Mutational series of a minibinder against the toxin RelE

The target was the bacterial addiction module toxin RelE, with the sequence: MSSSRKIPAIFYRNESGSEPVREWLKTLDKADRQTVGEDIAYVQYKWPIGKPRVDHLRGPIWEVRSKIGNRIARVLFAVEESEMILLHAFVKKTQQTNPADIELATKRLKEWINGQSN

The starting design, a 70-residue minibinder, served as the initial reference: SAQEEFLDYIFAELAAIKDPEERAAAFRRYVAEFKALLRSQGVDPDSPEARERIRARLGVFAIMKGNDDD

Backbone model:
């Protein structure tokens, strides 16, 4: 029997009930959605993992990066109690994730841990 | 639990399929099989709880299909 430890992916849900990362994924065209989704699933399957697909940003915040055409999709997440919490996602032309994105993900994680975002 | 073990199995099977059309078809079949398991154990597969379990464990594969089907 293969010991396969696949962590669930939980979409952060804001106080209005919307799930920003889920809605963001739905805005991608089909090919890009496949690429980003496959990379998220890879993290679920292989966690913990690192570069080049996943990078640590700050504190509990990590990002998984997906090349979609000439751009980079970035999904910011944390792993809490063996669950991958999908916090924030965006597309940038540059290789750097700016502090505002990290701060938003951090805020959402704190809400999730405190139970305010369900 | 047998339900959680089956979800782990389904995840591993779906993650191994590279062709998107094959993966989408397998997703539909495996979700149907999981729902049948739930029914056999007296669990309503359409309950909010059951739907959330599927979303948490397999939702990325549903999103990759292009529509948000279970």
């Amino acid at each position: 029997m293969s010991s396969s430890r696949k962590i669930p992916a939980i979409f952060y849900r804001n106080e209005s009930g919307s799930e920003p990362v889920r809605e963001w994924l739905k805005t991608l065209d089909k090919a890009d959605r496949q690429t980003v989704g496959e990379d998220i699933a890879y993290v679920q399957y292989k966690w913990p993992i690192g570069k080049p697909r996943v990078d640590h940003l700050r504190g509990p915040i990590w990002e998984v990066r997906s090349k979609i055409g000439n751009r980079i999709a970035r999904v910011l997440f944390a792993v809490e109690e063996s669950e991958m919490i999908l916090l924030h996602a965006f597309v940038k032309k540059t290789q750097q994730t700016n502090p505002a994105d990290i701060e938003l993900a951090t805020k959402r994680l704190k809400e999730w841990i405190n139970g305010q975002s369900n | 639990s047998a339900q959680e073990e089956f979800l782990d199995y389904i995840f591993a099977e779906l993650a191994a399929i590279k062709d998107p059309e094959e993966r989408a078809a397998a997703f539909r079949r495996y979700v149907a099989e999981f729902k049948a398991l739930l029914r056999s154990q007296g669990v309503d597969p359409d309950s909010p709880e059951a739907r959330e379990r599927i979303r948490a464990r397999l939702g990325v594969f549903a999103i990759m299909k292009g529509n948000d089907d279970d």

All structures were computed rather than measured, and each verdict on binding is a prediction drawn from the modeled interface.

With F11Y in place, the binder was predicted to underperform the reference. Phe11, on binder helix 1, had rested against target Lys6, Ala41, Gln44 and Tyr45. The variant could not be placed reliably, but the added hydroxyl may have been hard to accommodate in this largely nonpolar contact.

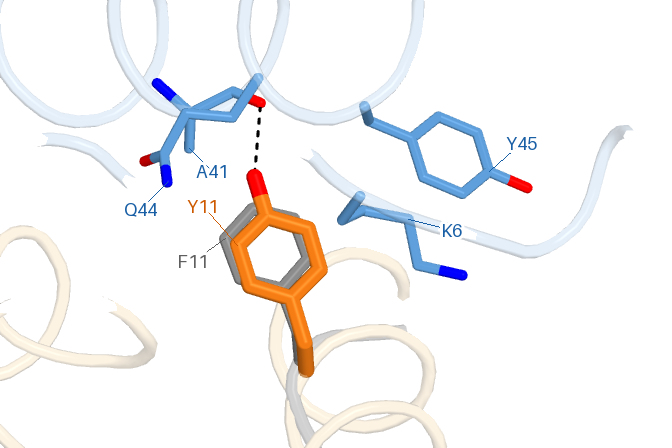
F11Y beside target Lys6, Ala41, Gln44 and Tyr45, with the old side chain gray, the new one orange and target residues blue. Here and below, any dashes link polar atoms that lie close in one sampled model; the text goes by what most predictions agree on, which may be fewer bonds.

For V60S, predicted binding deteriorated sharply relative to the reference. Val60, on binder helix 3, had covered Gly37 and Ile40 of a target helix, and no dependable complex emerged with serine. Glycine leaves a hollow on a helix surface, which valine probably filled better than a small polar residue could.

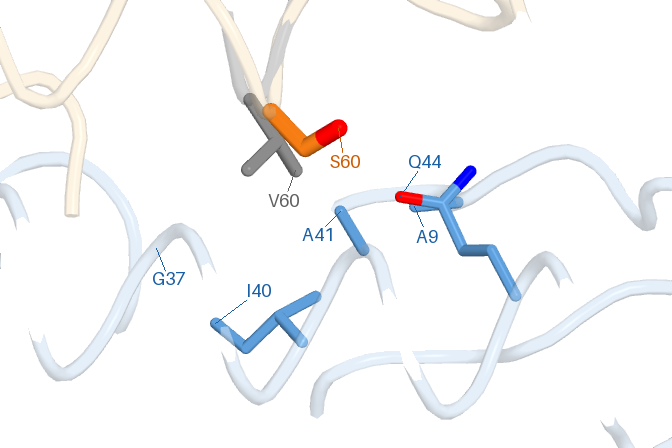
V60S laid onto the reference pose, near target Gly37, Ile40 and Ala41.

R23T was a probable impairment in the model. Arg23, on binder helix 2, had hydrogen-bonded to target Gln34 and lain against target Glu38, forming a salt bridge with it. The variant's position was uncertain, but threonine is uncharged and probably too short to reach either partner.

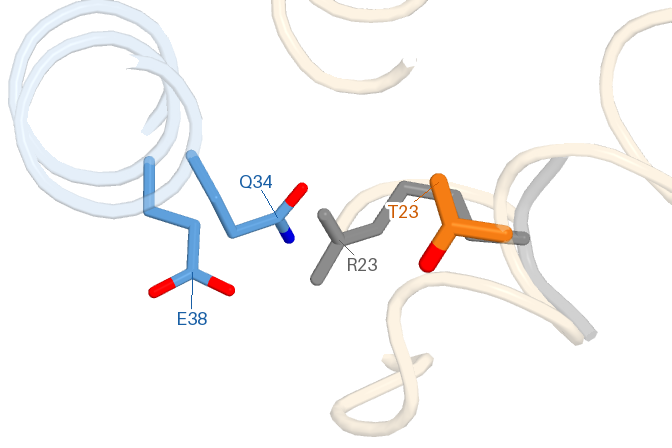
R23T with target Gln34 and Glu38.

Carrying I63A, the binder was predicted to fall far behind the reference. Ile63, on binder helix 3, had nestled among the target's Phe11, Arg22, Leu25 and Arg33. Alanine gave no trustworthy binding mode and presumably left this pocket of nonpolar side chains and arginine stems mostly empty.

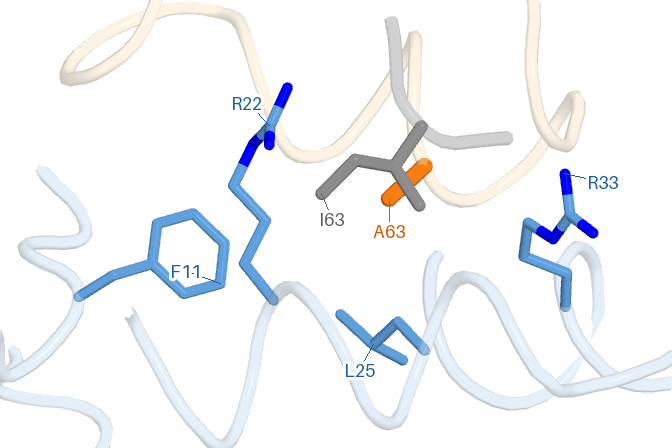
I63A laid onto the reference pose, among target Phe11, Arg22, Leu25 and Arg33.

The next step was R23Y, and computed binding worsened greatly. The model did not settle on an arrangement for this complex. Tyrosine is long and can donate a hydrogen bond, but it cannot form a salt bridge with target Glu38, which suggested that charge mattered as well as reach.

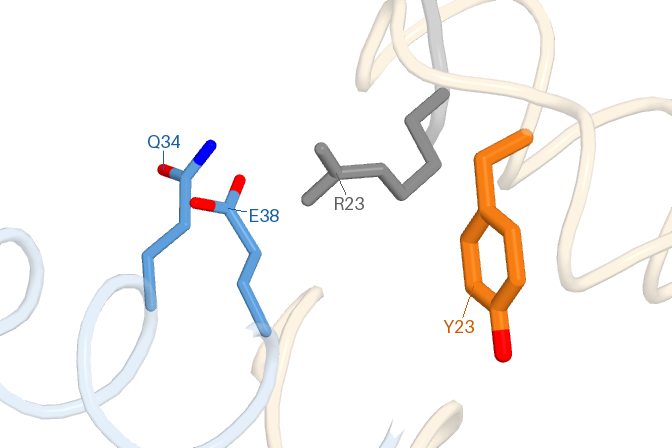
R23Y with target Gln34 and Glu38.

M64S amounted to a large predicted impairment. Met64, on binder helix 3, had stretched across target Gln34, Gly37 and Glu38 and shared a backbone hydrogen bond with Gln34. The variant's contacts could not be established, but serine was probably too small and polar to cover that surface.

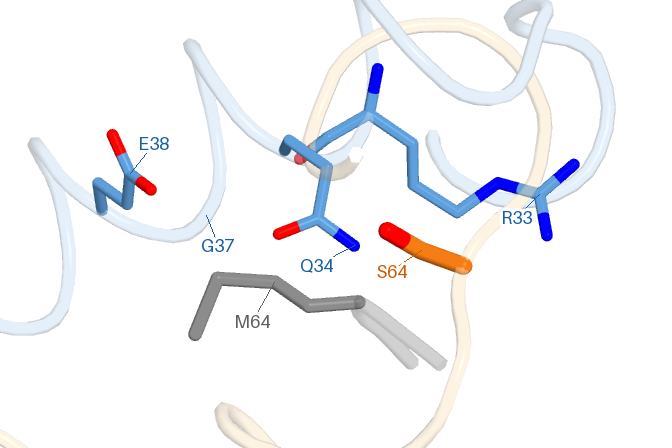
M64S laid onto the reference pose, near target Gln34, Gly37 and Glu38.

With I63W in place, the binder was expected to bind far more weakly than the reference. No reliable pose was found, and the rigid indole may have been too large for the pocket beside target Leu25. Together with the alanine result, this pointed to a need for intermediate size.

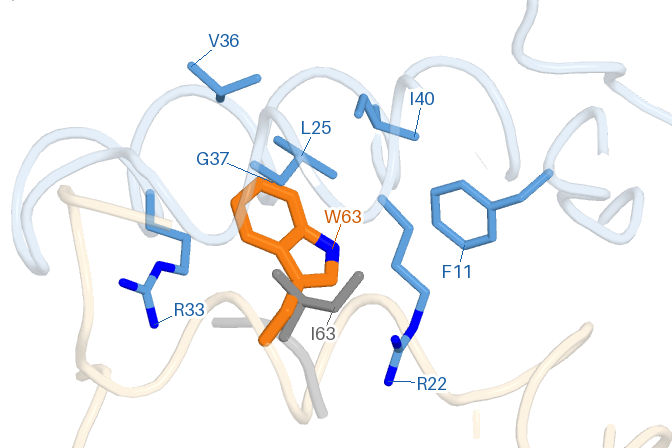
I63W laid onto the reference pose, with target residues including Phe11, Arg22, Leu25 and Arg33.

For R23H, modeled binding dropped steeply, and the binder's placement became uncertain. Histidine is shorter than arginine and mostly uncharged at neutral pH, so, like threonine and tyrosine, it was probably a poor partner for target Glu38.

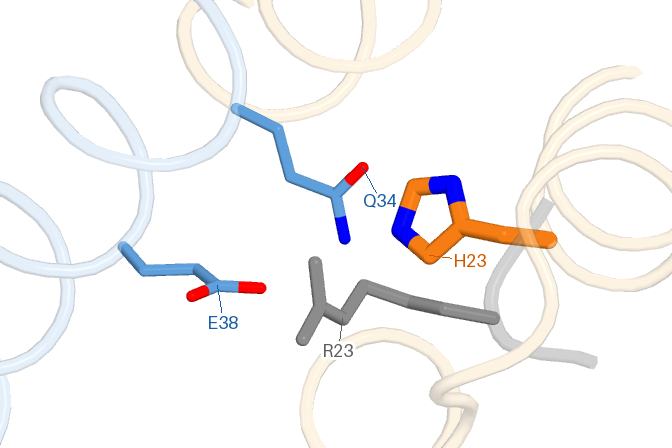
R23H with target Gln34 and Glu38.

M64E was a severe setback in the prediction. Although the new contacts were unresolved, glutamate would put a negative charge near target Glu38, where methionine had packed. Repulsion and lost nonpolar contact could both have contributed.

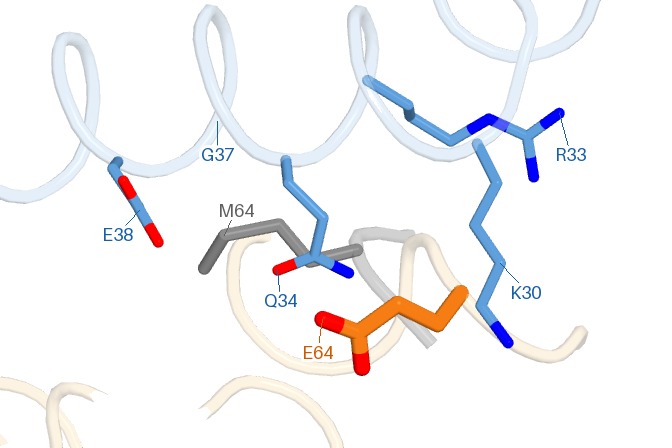
M64E laid onto the reference pose, near target Arg33, Gln34, Gly37 and Glu38.

With A56G, the binder appeared to match the reference in predicted binding. Ala56, on binder helix 3, had formed a backbone-to-backbone hydrogen bond with Ala9 on a target strand, whereas glycine only grazed target Ala9 and Ile10. The methyl group apparently contributed little. The mutation was not kept.

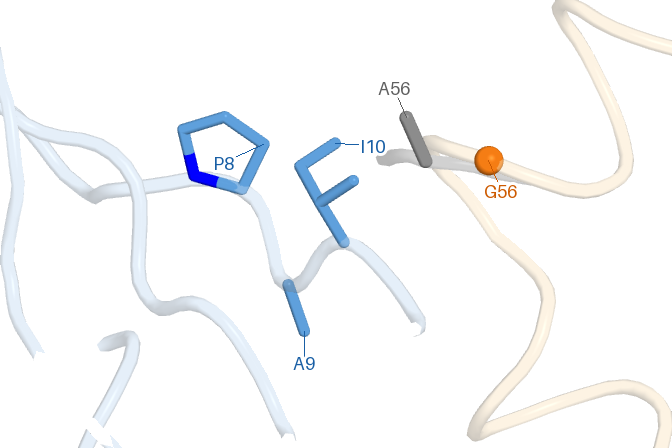
A56G beside target Pro8, Ala9 and Ile10.

For M64Y, predicted binding deteriorated heavily, and the complex was poorly defined. Tyrosine offered bulk, but its rigid ring probably could not lie over target Gly37 as methionine had. All three replacements were consistent with a preference for a flexible, nonpolar chain. The starting design remained the reference.

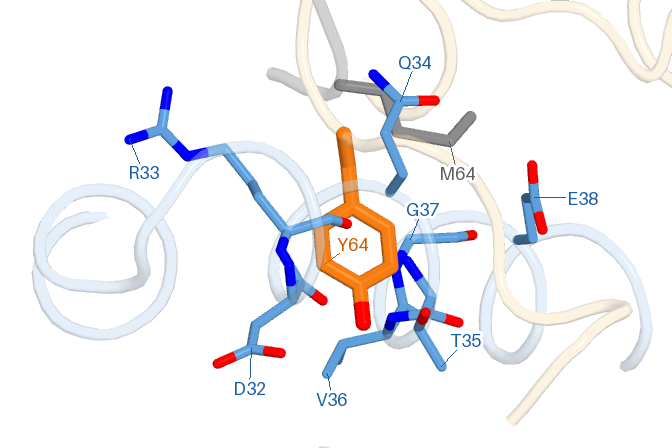
M64Y laid onto the reference pose, along target Asp32 through Glu38.

A15L was a large predicted improvement. Ala15, on binder helix 1, had made no consistent contact with the target, whereas leucine reached target Ala41 and Tyr45. Binder Phe11, one helical turn away, already touched both, so leucine probably enlarged an existing hydrophobic patch. This variant became the reference.

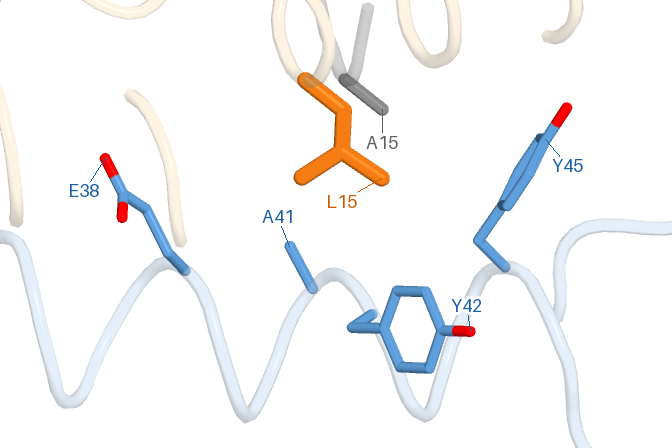
A15L with target Glu38, Ala41, Tyr42 and Tyr45.

With F11V added, the binder was predicted to underperform the new reference by a wide margin. The phenyl ring's packing against target Lys6, Ala41, Gln44 and Tyr45 gave way to glancing contact with Ile7 and Gln44. A salt bridge gained between binder Glu52 and target Arg13 did not compensate. Even with Leu15 nearby on the binder, the site seemed to need a large ring with no polar group.

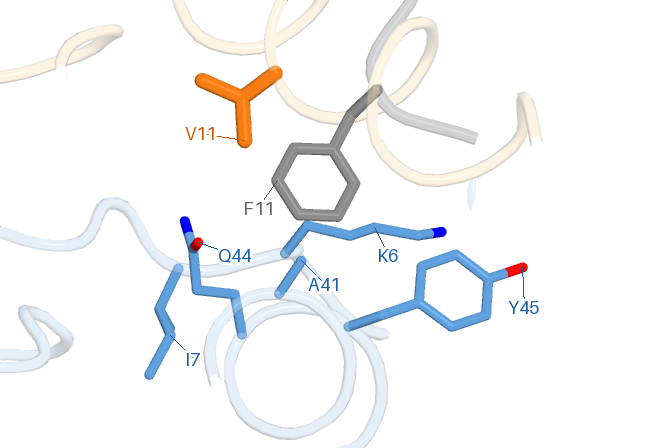
F11V with target Lys6, Ile7, Ala41, Gln44 and Tyr45.

R23H was then tried on the Leu15 reference, and computed binding again declined sharply. Histidine kept no stable contact with the target, forfeiting arginine's links to Gln34 and Glu38. Binder Met64 also lost its backbone hydrogen bond to target Gln34, while binder Lys18 gained one. The added packing on helix 1 evidently did not make the arginine dispensable.

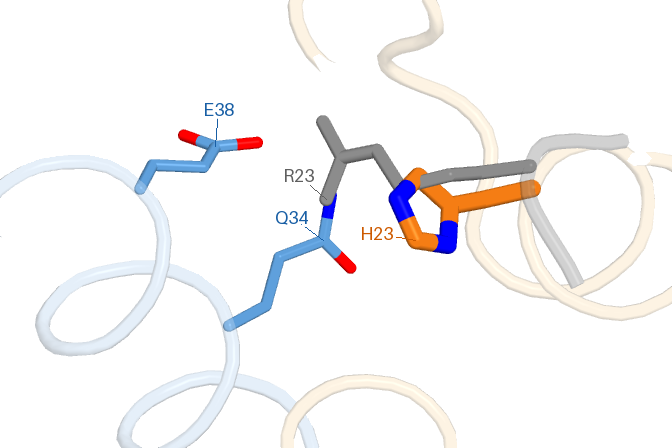
R23H in the Leu15 design, with target Gln34 and Glu38.

F61Y registered as a major impairment in the model. Phe61, on binder helix 3, had leaned on target Ala41, and the variant could not be positioned with confidence. That contact alone did not explain so large a loss, although a hydroxyl may have been unwelcome where binder Phe11 and Leu15 also converged.

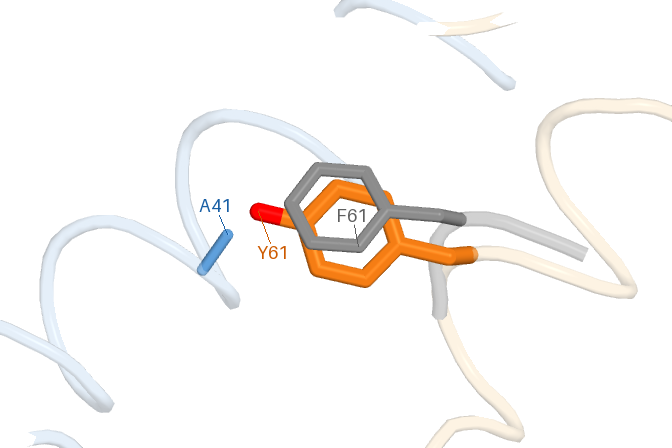
F61Y beside target Ala41.

With R57N in place, the binder was predicted to outbind the reference. Arg57, on binder helix 3, had touched target Pro8, whereas asparagine lay against target Lys6 and hydrogen-bonded to it. Binder Asp8 exchanged its packing on Lys6 for a salt bridge, and binder Ala12 came into contact with target Tyr45. Replacing a positive charge with a neutral amide probably made this region more hospitable to the lysine. The mutation was kept.

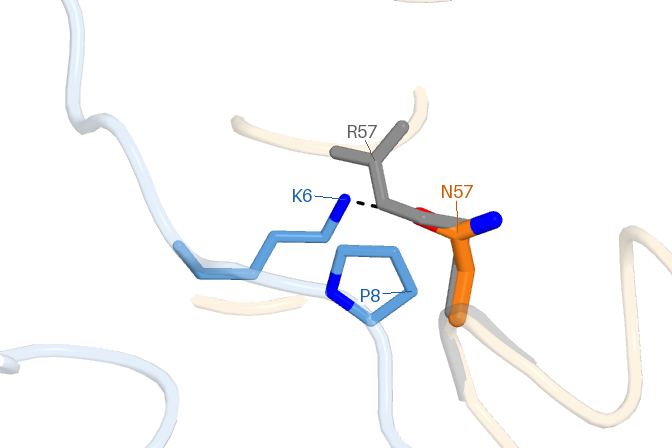
R57N with target Lys6 and Pro8.

The best design overall was A15L/R57N, which had a confidently modeled interface and was predicted to bind far better than the start. Its sequence was: SAQEEFLDYIFAELLAIKDPEERAAAFRRYVAEFKALLRSQGVDPDSPEARERIRANLGVFAIMKGNDDD

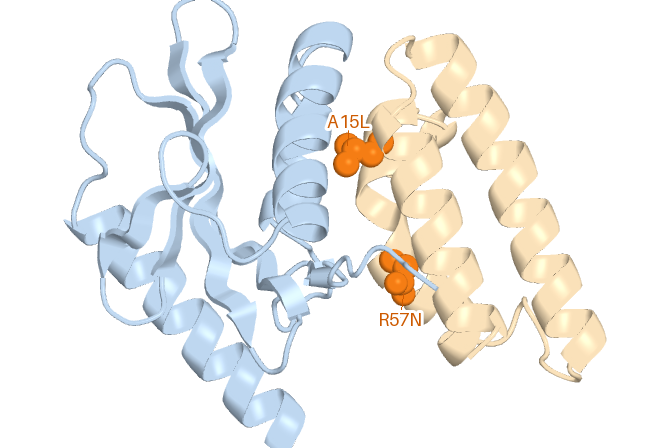
The whole final complex, with the target pale blue, the binder pale orange and the side chains changed by A15L/R57N as orange spheres.

Taken together, the predictions favored nonpolar coverage of the target helix running through Gly37, Ala41 and Tyr45. On the binder, this meant phenylalanine at positions 11 and 61, leucine at 15, valine at 60 and a flexible methionine at 64, with a medium-sized isoleucine at 63 in the pocket beside target Leu25. Around this core they favored matched polar partners: binder Arg23 for target Gln34 and Glu38, and a neutral Asn57, accompanied by binder Asp8, for target Lys6. Binder position 56 accepted either alanine or glycine.

The predictions disfavored adding a hydroxyl to either interface phenylalanine, shrinking the side chains at binder positions 11, 60, 63 or 64, placing a bulky ring at 63 or 64, introducing a negative charge at 64, and giving up the long, positively charged side chain at 23.